# Side-chain swaps in a nanobody against a DUF3037 domain-containing protein

Target, a DUF3037 domain-containing protein: MSESYFYEYAVIRLVPRVEREEFLNVGIIMFCKRPCFLKAKHHINTAKLSQFEHELELADIERNLEAFHKICIGGKPGGPMAQEDHVSRFRWLTAERSSSIQTSRPHHGFSTDLEKTLERLFEELVM

Starting nanobody (VHH): QVKLEESGGGSVQTGGSLRLTCAASGRTSSIYTMGWFRQAPGKEREFVSGILVNPPATGYADSVKGRFTISRDNAKNTVDLQMNSLKPEDTAIYYCAADSSPDGRFSVESMQYWGQGTQVTVSS

Predicted structure:
């Protein structure tokens, strides 16, 4: 018998220009308090991206996503925020902000296999 | 097909309590998840609380945890939301939602069935 875990997820969004209210789904971040789970996956569809703002520098996008992942993983390499607990890191990463990397509001659910649910959400919402 | 009807909405002062009820009818044996969302003026519809039917489990948005309690009566096919210590920011239309997919997800995009909503107003 599998235990059900109450989890949250958010879609990671690339936002070329905030005032246009346009975005491309580029990833999933997923959180569960118990068990301690905070993971993200990303993929940039460059064909879709080319149909938006062509002023985006791919190297800058990748640098920003790398910083996002370092905070998600935690530890000193990710800087001060990455050294907070996984609850605080998730809340910070999913907080509303005006930047080129944003998230959706957190969504909620129940899962018996958090890794499998993360993969399913990623395939459904990003790929 | 499942039909959802909300009741119990109304006006209350800050610090007050309300109890919302969602009655499900139709093919209710197929319901996997039920819960509550809300939408304040000018804002997106957001998750409030949810319940997994089998095995039973409950979950809450951070903004309502400790103040709201969700419960289900299997015999009556109802889900209640007891809302205590209400604040002006709780003012919204509250929607009951349900889903028959074993997905377990609570999102506006994934919920299959919706009620018409009931207004909750919390005055200062």
């Amino acid at each position: 018998m599998s235990e059900s875990y109450f989890y949250e997820y958010a879609v990671i969004r690339l936002v070329p220009r905030v005032e246009r209210e346009e975005f491309l789904n580029v990833g999933i971040i997923m959180f569960c308090k118990r068990p301690c789970f905070l993971k993200a996956k990303h993929h940039i569809n460059t064909a879709k991206l080319s149909q938006f703002e062509h002023e985006l520098e791919l190297a800058d996008i990748e640098r920003n996503l790398e910083a996002f992942h370092k905070i998600c993983i935690g530890g000193k390499p990710g800087g001060p925020m990455a050294q907070e607990d996984h609850v605080s890191r998730f809340r910070w990463l999913t907080a509303e902000r005006s930047s080129s990397i944003q998230t959706s509001r957190p969504h909620h659910g129940f899962s018996t296999d958090l890794e499998k649910t993360l993969e399913r959400l990623f395939e459904e919402l990003v790929m | 097909q499942v039909k959802l009807e909300e009741s119990g909405g109304g006006s209350v002062q800050t610090g007050g309590s309300l109890r919302l009820t969602c009655a499900a009818s139709g093919r209710t044996s197929s319901i996997y998840t039920m819960g509550w969302f809300r939408q304040a003026p000018g804002k997106e519809r957001e998750f409030v609380s949810g319940i997994l039917v089998n095995p039973p489990a409950t979950g809450y948005a951070d903004s309502v945890k400790g103040r709201f309690t969700i419960s289900r009566d299997n015999a009556k096919n109802t889900v209640d939301l007891q809302m205590n210590s209400l604040k002006p920011e709780d003012t919204a239309i509250y929607y009951c939602a349900a889903d028959s997919s074993p997905d377990g997800r609570f999102s506006v995009e994934s919920m299959q069935y919706w009620g018409q909503g009931t207004q909750v107003t919390v005055s200062s």

Numbering is sequential along each chain, not by an antibody scheme. All structures and binding outcomes here are computed rather than measured.

The site spans target strands carrying Phe6, Tyr9, His108 and Phe110, and helices carrying Arg91, Arg120, Leu121 and Glu124. The binder's CDR3 pairs backbone to backbone with target His108 and Phe110, while CDR2 packs against Phe110. In the framework, binder Phe47 rests on target Phe6 and His108, and binder Glu44 and Asp62 form salt bridges with target Arg105 and Arg91, respectively.

Every swap is in the binder. Each variant is built on and compared with the working design, the best so far, and its swaps are discarded unless stated otherwise.

## CDR2 and CDR3 around target Phe110

What Gly50→Tyr and Leu52→Val are predicted to do to binding is weaken it greatly. Both sit in CDR2, where Gly50 grazes target Phe110 and Leu52 packs against it. The variant has no reliable pose. Tyrosine may crowd the target ring, or the shorter valine may fail to reach it.

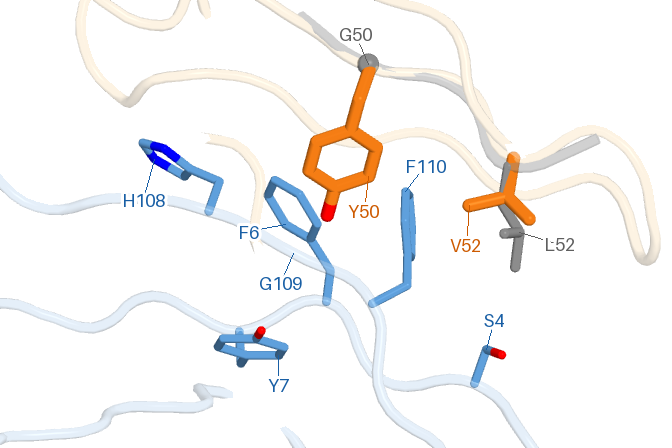
Gly50→Tyr and Leu52→Val laid onto the earlier pose near target Phe6, His108 and Phe110, with old side chains gray, new ones orange and target residues blue. Dashes in these pictures mark polar contacts in a single prediction; the description keeps to bonds found in a majority of the models.

With Gly50→Glu and Ile51→Leu applied, binding is expected to be much reduced. Both original CDR2 residues only brush target Phe110, and the variant cannot be placed with confidence. Together with the tyrosine result, this suggests little room for a large side chain at position 50, although neither swap there is tested alone.

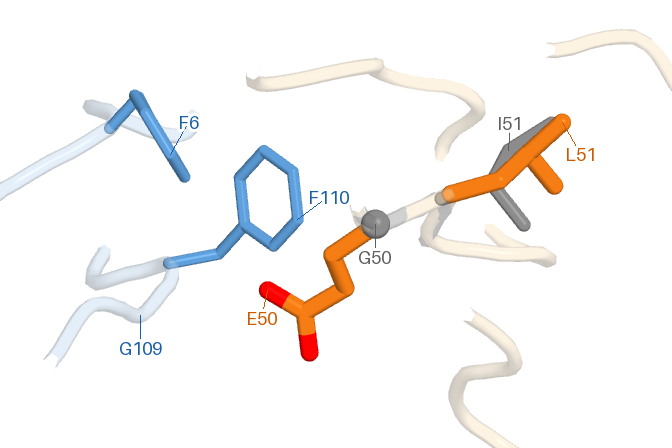
Gly50→Glu and Ile51→Leu laid onto the earlier pose beside target Phe6, Gly109 and Phe110.

For Gly104→Phe with Arg105→Leu, the predicted effect on binding is strongly unfavorable. In CDR3, Gly104 hydrogen-bonds to the backbone of target Phe110, while Arg105 lies on target Tyr9 and Leu121 and forms a salt bridge with Glu124. No dependable pose remains. Leucine cannot make that bridge, and phenylalanine may obstruct the backbone pairing.

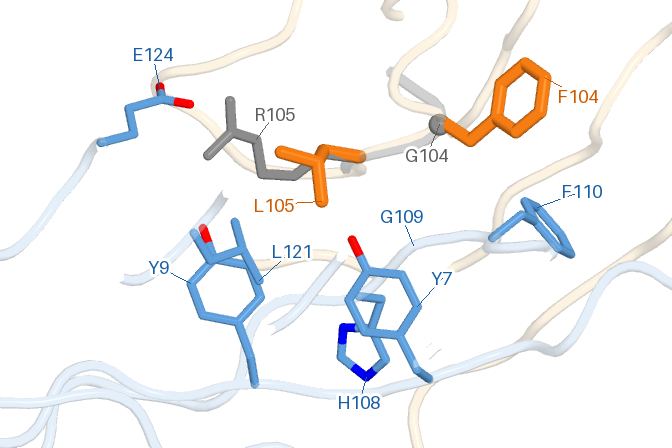
Gly104→Phe and Arg105→Leu laid onto the earlier pose near target Tyr9, Phe110, Leu121 and Glu124.

The variant with Pro55→Arg and Ser101→Thr is predicted to bind far more loosely than the working design. Neither Pro55 in CDR2 nor Ser101 in CDR3 touches the target consistently, yet the variant has no convincing pose. The contacts do not explain this loss.

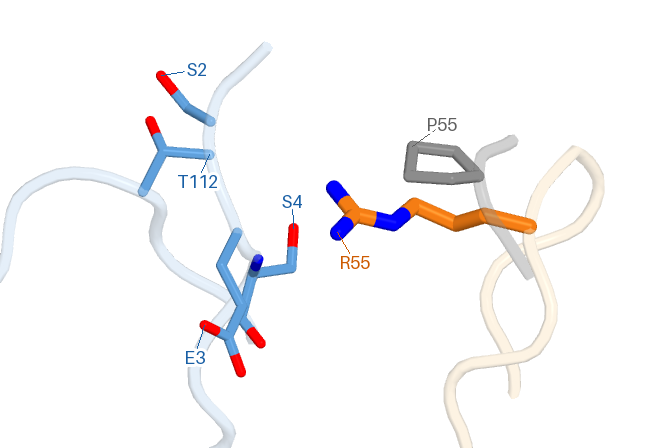
Pro55→Arg laid onto the earlier pose near target Ser2, Glu3, Ser4 and Thr112.

Ile31→Leu and Phe106→Leu are predicted to strengthen binding. Position 31 in CDR1 makes no lasting contact before or after. In CDR3, Leu106 keeps phenylalanine's backbone hydrogen bond and packing with target His108, and also packs on Gly109 and Phe110. The branched side chain may fit this strand better than a flat ring, though its share of the gain is not isolated. Both swaps enter the working design.

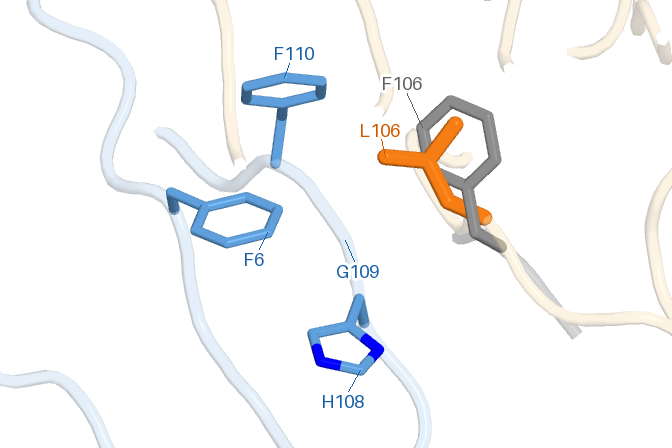
Phe106→Leu beside target Phe6, His108, Gly109 and Phe110.

## CDR3 beside target Arg120 and Glu124

With Asp103→Asn and Arg105→Trp applied, computed binding is sharply reduced. Binder Asp103 bridges to target Arg120 and binder Arg105 to target Glu124, although each also lies near a like charge. The swaps neutralize both binder residues and leave no trustworthy pose, suggesting that the attractions outweigh the repulsions.

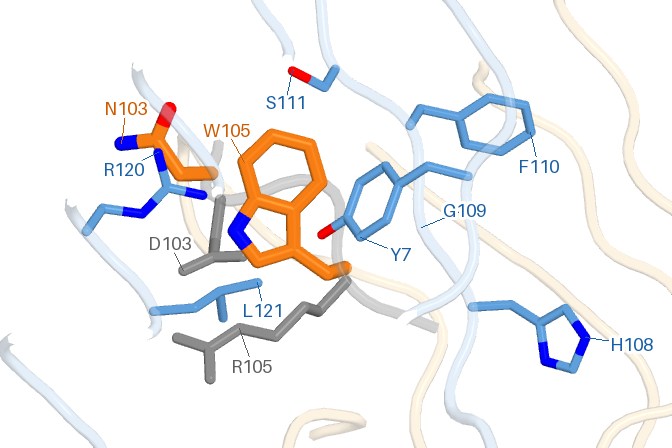
Asp103→Asn and Arg105→Trp laid onto the earlier pose near target Tyr7, Phe110, Arg120 and Leu121.

The modelled effect of Ala57→Phe with Arg105→Asn is highly unfavorable for binding. Ala57 in CDR2 packs on target Phe110, and the variant yields no reliable pose. Asparagine lacks the charge that pairs with target Glu124 and the length that covers Tyr9 and Leu121. That could be enough to explain the result, so the ring at position 57 is hard to judge.

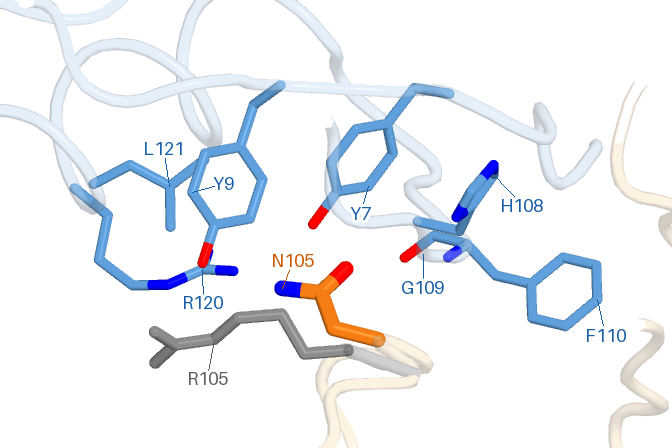
Arg105→Asn laid onto the earlier pose near target Tyr7, Tyr9, Arg120 and Leu121.

Gly59→Leu with Arg105→Asp probably binds more loosely than the working design, according to the prediction. The nanobody adopts a different pose. Gly59 in CDR2 skims target Phe6 and Phe110, whereas Leu59 packs on target Pro80, Met81 and Glu84. Asp105 loses arginine's contacts and only grazes target Pro80. In the original pose, its negative charge would presumably repel target Glu124.

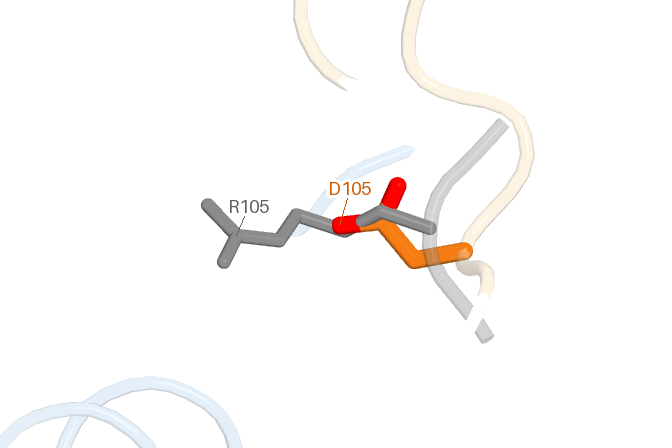
Arg105→Asp with the old binder laid onto the new pose, where no target residue is close enough to be drawn.

What Asn54→Lys and Asp103→Glu are expected to do to binding is strengthen it. Position 54 in CDR2 has no persistent contact in either form. Glu103 keeps the salt bridge with target Arg120 and now packs against it too, while still lying near target Glu124. The extra methylene plausibly improves reach without giving up charge, but a contribution from Lys54 cannot be excluded. Both swaps are carried forward.

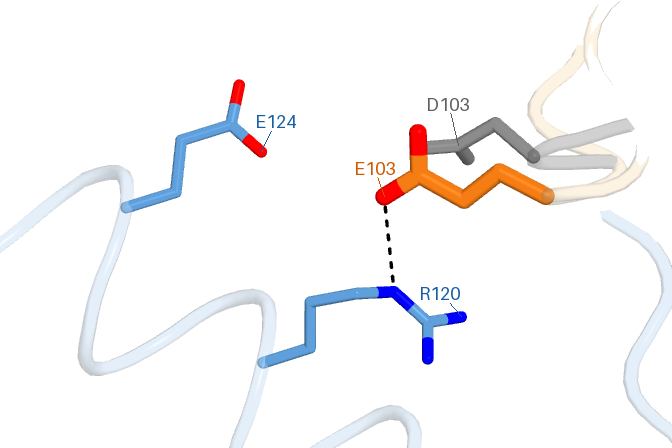
Asp103→Glu beside target Arg120 and Glu124.

With Gly104→Val and Leu106→Glu applied, predicted binding falls steeply. These positions pair with the backbone of target Phe110 and His108, respectively, and no credible pose survives. Valine adds bulk where the chains meet, and glutamate puts a charge where leucine packs along the strand. Either could be responsible.

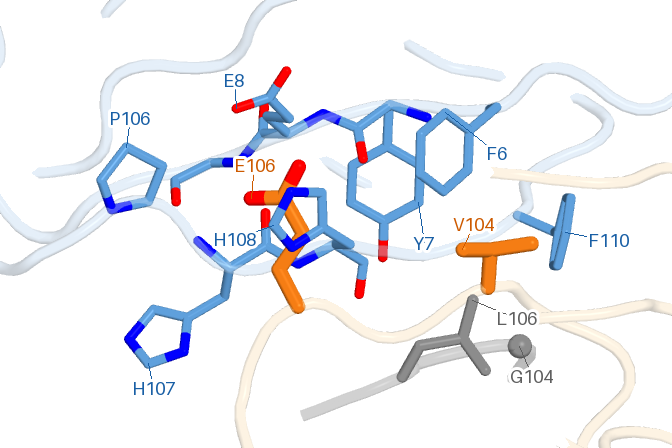
Gly104→Val and Leu106→Glu laid onto the earlier pose near target Phe6, Glu8, His108 and Phe110.

For Arg105→Trp with Glu109→Leu, the computed effect on binding is strongly unfavorable. Trp105 hydrogen-bonds to target Tyr7 and packs on Leu121 and Glu124, replacing arginine's packing on Tyr9 and its salt bridge. Also in CDR3, Leu109 loses glutamate's faint contact with target His107, while binder Leu106 gains packing on target Phe6. The new contacts apparently cannot make up for the missing charge pair.

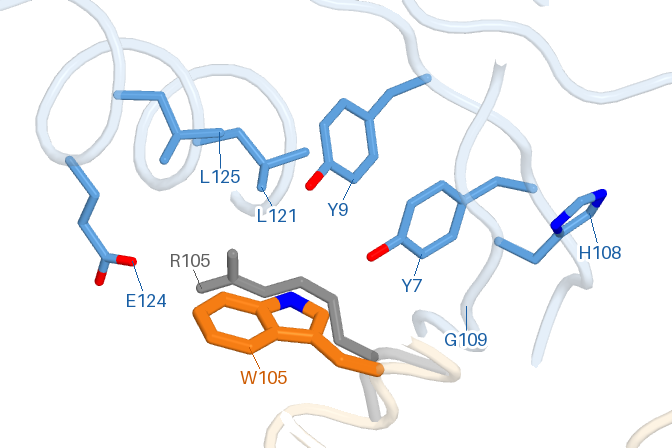
Arg105→Trp among target Tyr7, Tyr9, Leu121 and Glu124.

## The target's N-terminal segment and neighboring strands

The variant with Pro55→Lys and Ala57→Leu is predicted to bind more tightly than the working design. Pro55 only brushes target Ser2 and Ser4, whereas Lys55 hydrogen-bonds to Ser4 and the backbone of Ser2. Leu57 extends alanine's packing on target Phe110 to Ser4 and Tyr5.

Elsewhere, binder Thr33 gains packing on target Phe110, and binder Leu106 on target Phe6. Binder Asp62 no longer lies close to the like charge of target Glu8, and binder Arg105 stops packing on target Tyr9. The longer side chains seem to broaden CDR2's hold, though charge alone is an unlikely explanation, given the earlier variant with Arg55. Both swaps join the working design.

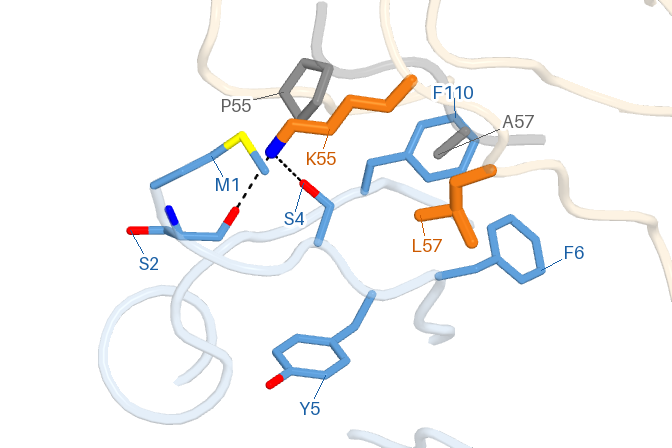
Pro55→Lys and Ala57→Leu beside target Ser2, Ser4, Tyr5 and Phe110.

Leu52→Ala and Leu106→Pro are predicted to weaken binding severely. Both leucines pack on target Phe110, and Leu106 also covers Phe6, His108 and Gly109. The variant cannot be positioned reliably. Alanine removes hydrophobic surface, and proline has no amide hydrogen, which could disrupt backbone pairing with target His108.

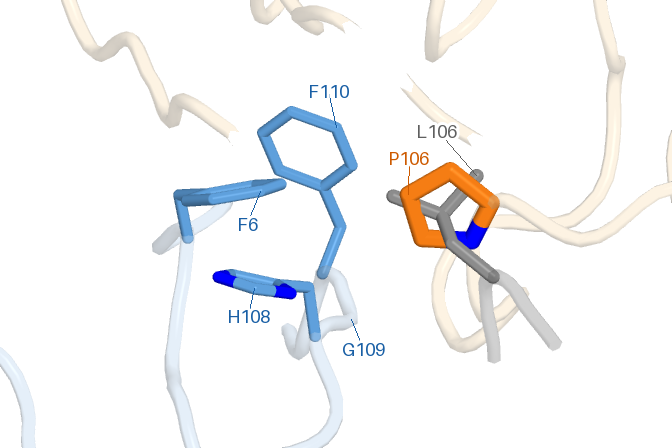
Leu106→Pro beside target Phe6, His108, Gly109 and Phe110.

With Leu52→Trp and Gly104→Thr applied, binding is expected to be greatly reduced. Trp52 still packs on target Phe110 and adds Ser4, and Thr104 keeps the backbone bond to Phe110. However, binder Lys55 loses its bond to target Ser4, and binder Asp62 again approaches target Glu8. Binder Glu103 trades packing on target Arg120 for contacts with Ser111 and Thr112. The added bulk may displace neighboring contacts.

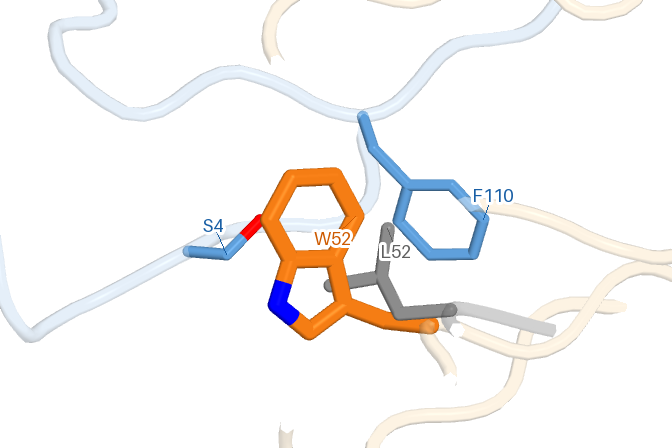
Leu52→Trp beside target Ser4 and Phe110.

For Lys55→Leu with Glu103→Asp, the predicted effect on binding is very unfavorable. Leu55 cannot replace lysine's hydrogen bonds to target Ser2 and Ser4, and only grazes the latter. Asp103 keeps the salt bridge with target Arg120 and avoids Glu124, but no longer packs on Arg120. The result is consistent with a role for Lys55, Glu103 or both.

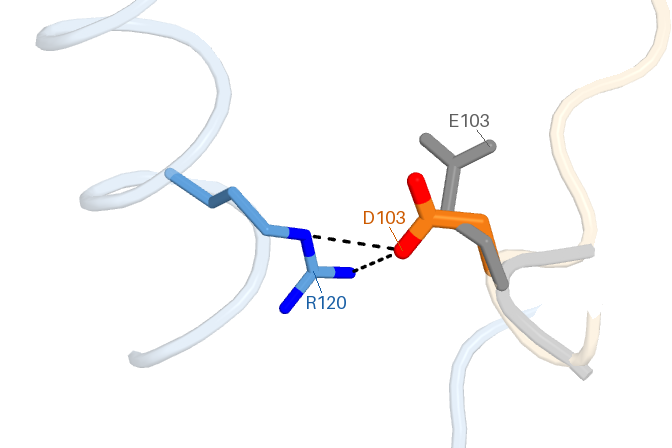
Glu103→Asp beside target Arg120.

## The strand face at target Phe6 and His108

Gly59→Glu with Arg105→Lys is modelled as far looser than the working design. Glu59 packs on target Phe6 and Phe110, which glycine only skims. Lys105 keeps the positive charge but loses the bridge to target Glu124, just brushing His108. Binder Ser107 and Glu109 gain contacts with target His107, while binder Thr33, Lys55 and Leu57 lose theirs with target Phe110, Ser4 and Tyr5, respectively. Arginine's reach may matter as well as its charge, and Glu59 may wedge CDR2 away.

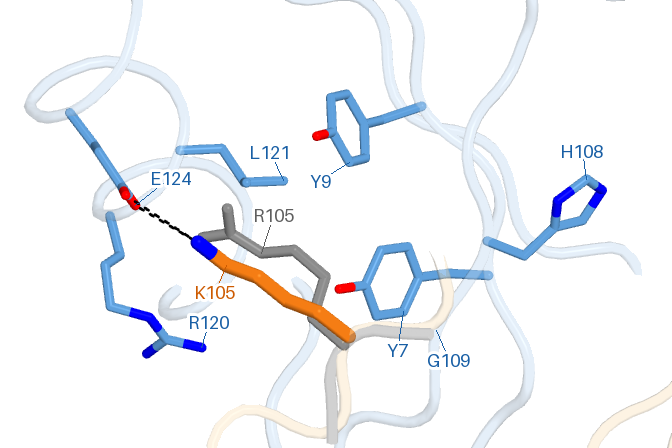
Arg105→Lys near target Tyr9, His108, Arg120 and Glu124.

What Tyr32→His and Leu106→Lys are predicted to do to binding is weaken it. His32 in CDR1 loses tyrosine's light contact with target Thr112. The pose shifts, and Lys106 only grazes target Tyr7 and Arg120, giving up leucine's packing and backbone bond. Binder Glu103 leaves target Arg120 for Ser4, Phe110 and Ser111. As with glutamate, a charge at position 106 appears ill suited to this aromatic surface.

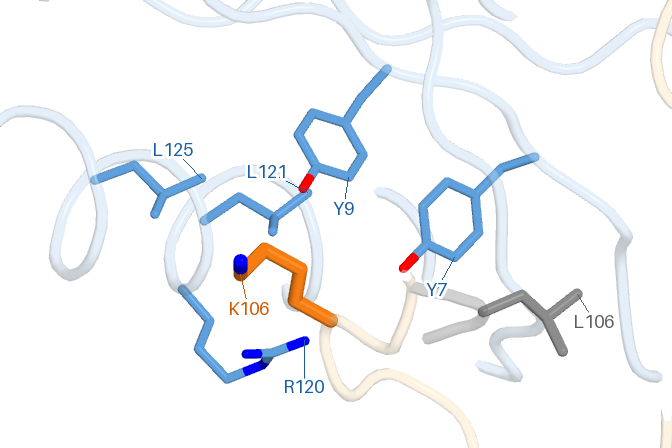
Leu106→Lys with the old binder laid onto the new pose, near target Tyr7, Tyr9, Arg120 and Leu121.

With Gly59→Ala and Gly104→Ser applied, computed binding is much reduced. Ala59 packs on target Phe6 and Phe110, Ser104 retains the backbone bond to Phe110, and binder Arg105 regains packing on target Tyr9 and Leu121. Like-charge approaches by binder Glu103 and Arg105 also disappear. These contacts do not account for the drop. One or both positions may need glycine's small size or backbone freedom.

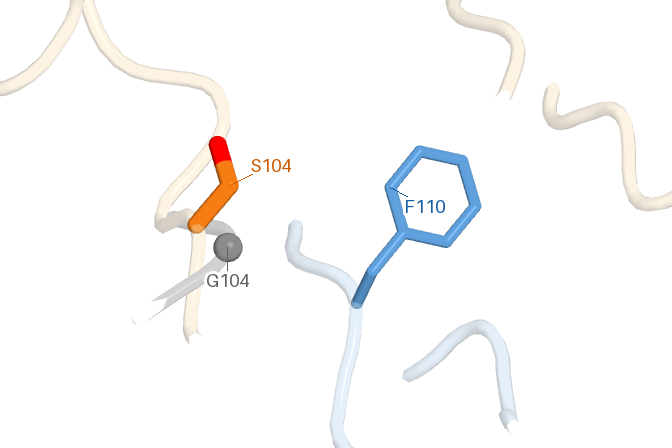
Gly104→Ser beside target Phe110.

## The complete interface

The best design overall carries Ile31→Leu, Asn54→Lys, Pro55→Lys, Ala57→Leu, Asp103→Glu and Phe106→Leu. It is predicted to bind far better than the starting nanobody, with a confidently modelled interface.

Final nanobody: QVKLEESGGGSVQTGGSLRLTCAASGRTSSLYTMGWFRQAPGKEREFVSGILVKKPLTGYADSVKGRFTISRDNAKNTVDLQMNSLKPEDTAIYYCAADSSPEGRLSVESMQYWGQGTQVTVSS

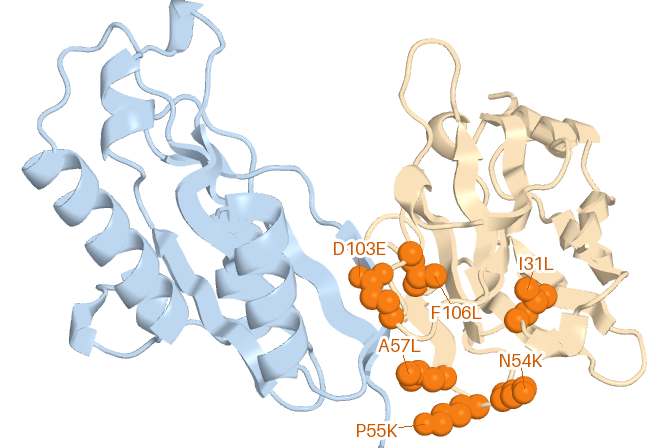
The whole final complex, with the target pale blue, the binder pale orange and side chains that differ from the start as orange spheres.

Because the swaps come in pairs, preferences at single positions remain inferences. The predictions favor a binder that surrounds target Phe110 with moderately sized side chains: Leu52, Leu57 and Leu106, supported by Thr33. Binder Gly104 and Leu106 pair with the target backbone, while framework Phe47 covers target Phe6 and His108.

Around this core, the predictions favor long polar side chains. Binder Glu103 pairs with target Arg120, binder Arg105 with target Glu124, and binder Lys55 with target Ser2 and Ser4. Framework Asp62 keeps its bridge to target Arg91. Binder Leu31 and Lys54 have no demonstrated role.

The changes to avoid are replacing binder Arg105, even with lysine, putting a charge or proline at 106, shrinking or enlarging Leu52, and adding side chains at Gly50, Gly59 or Gly104. Every variant with such a change is predicted to bind more weakly, even when it gains new contacts.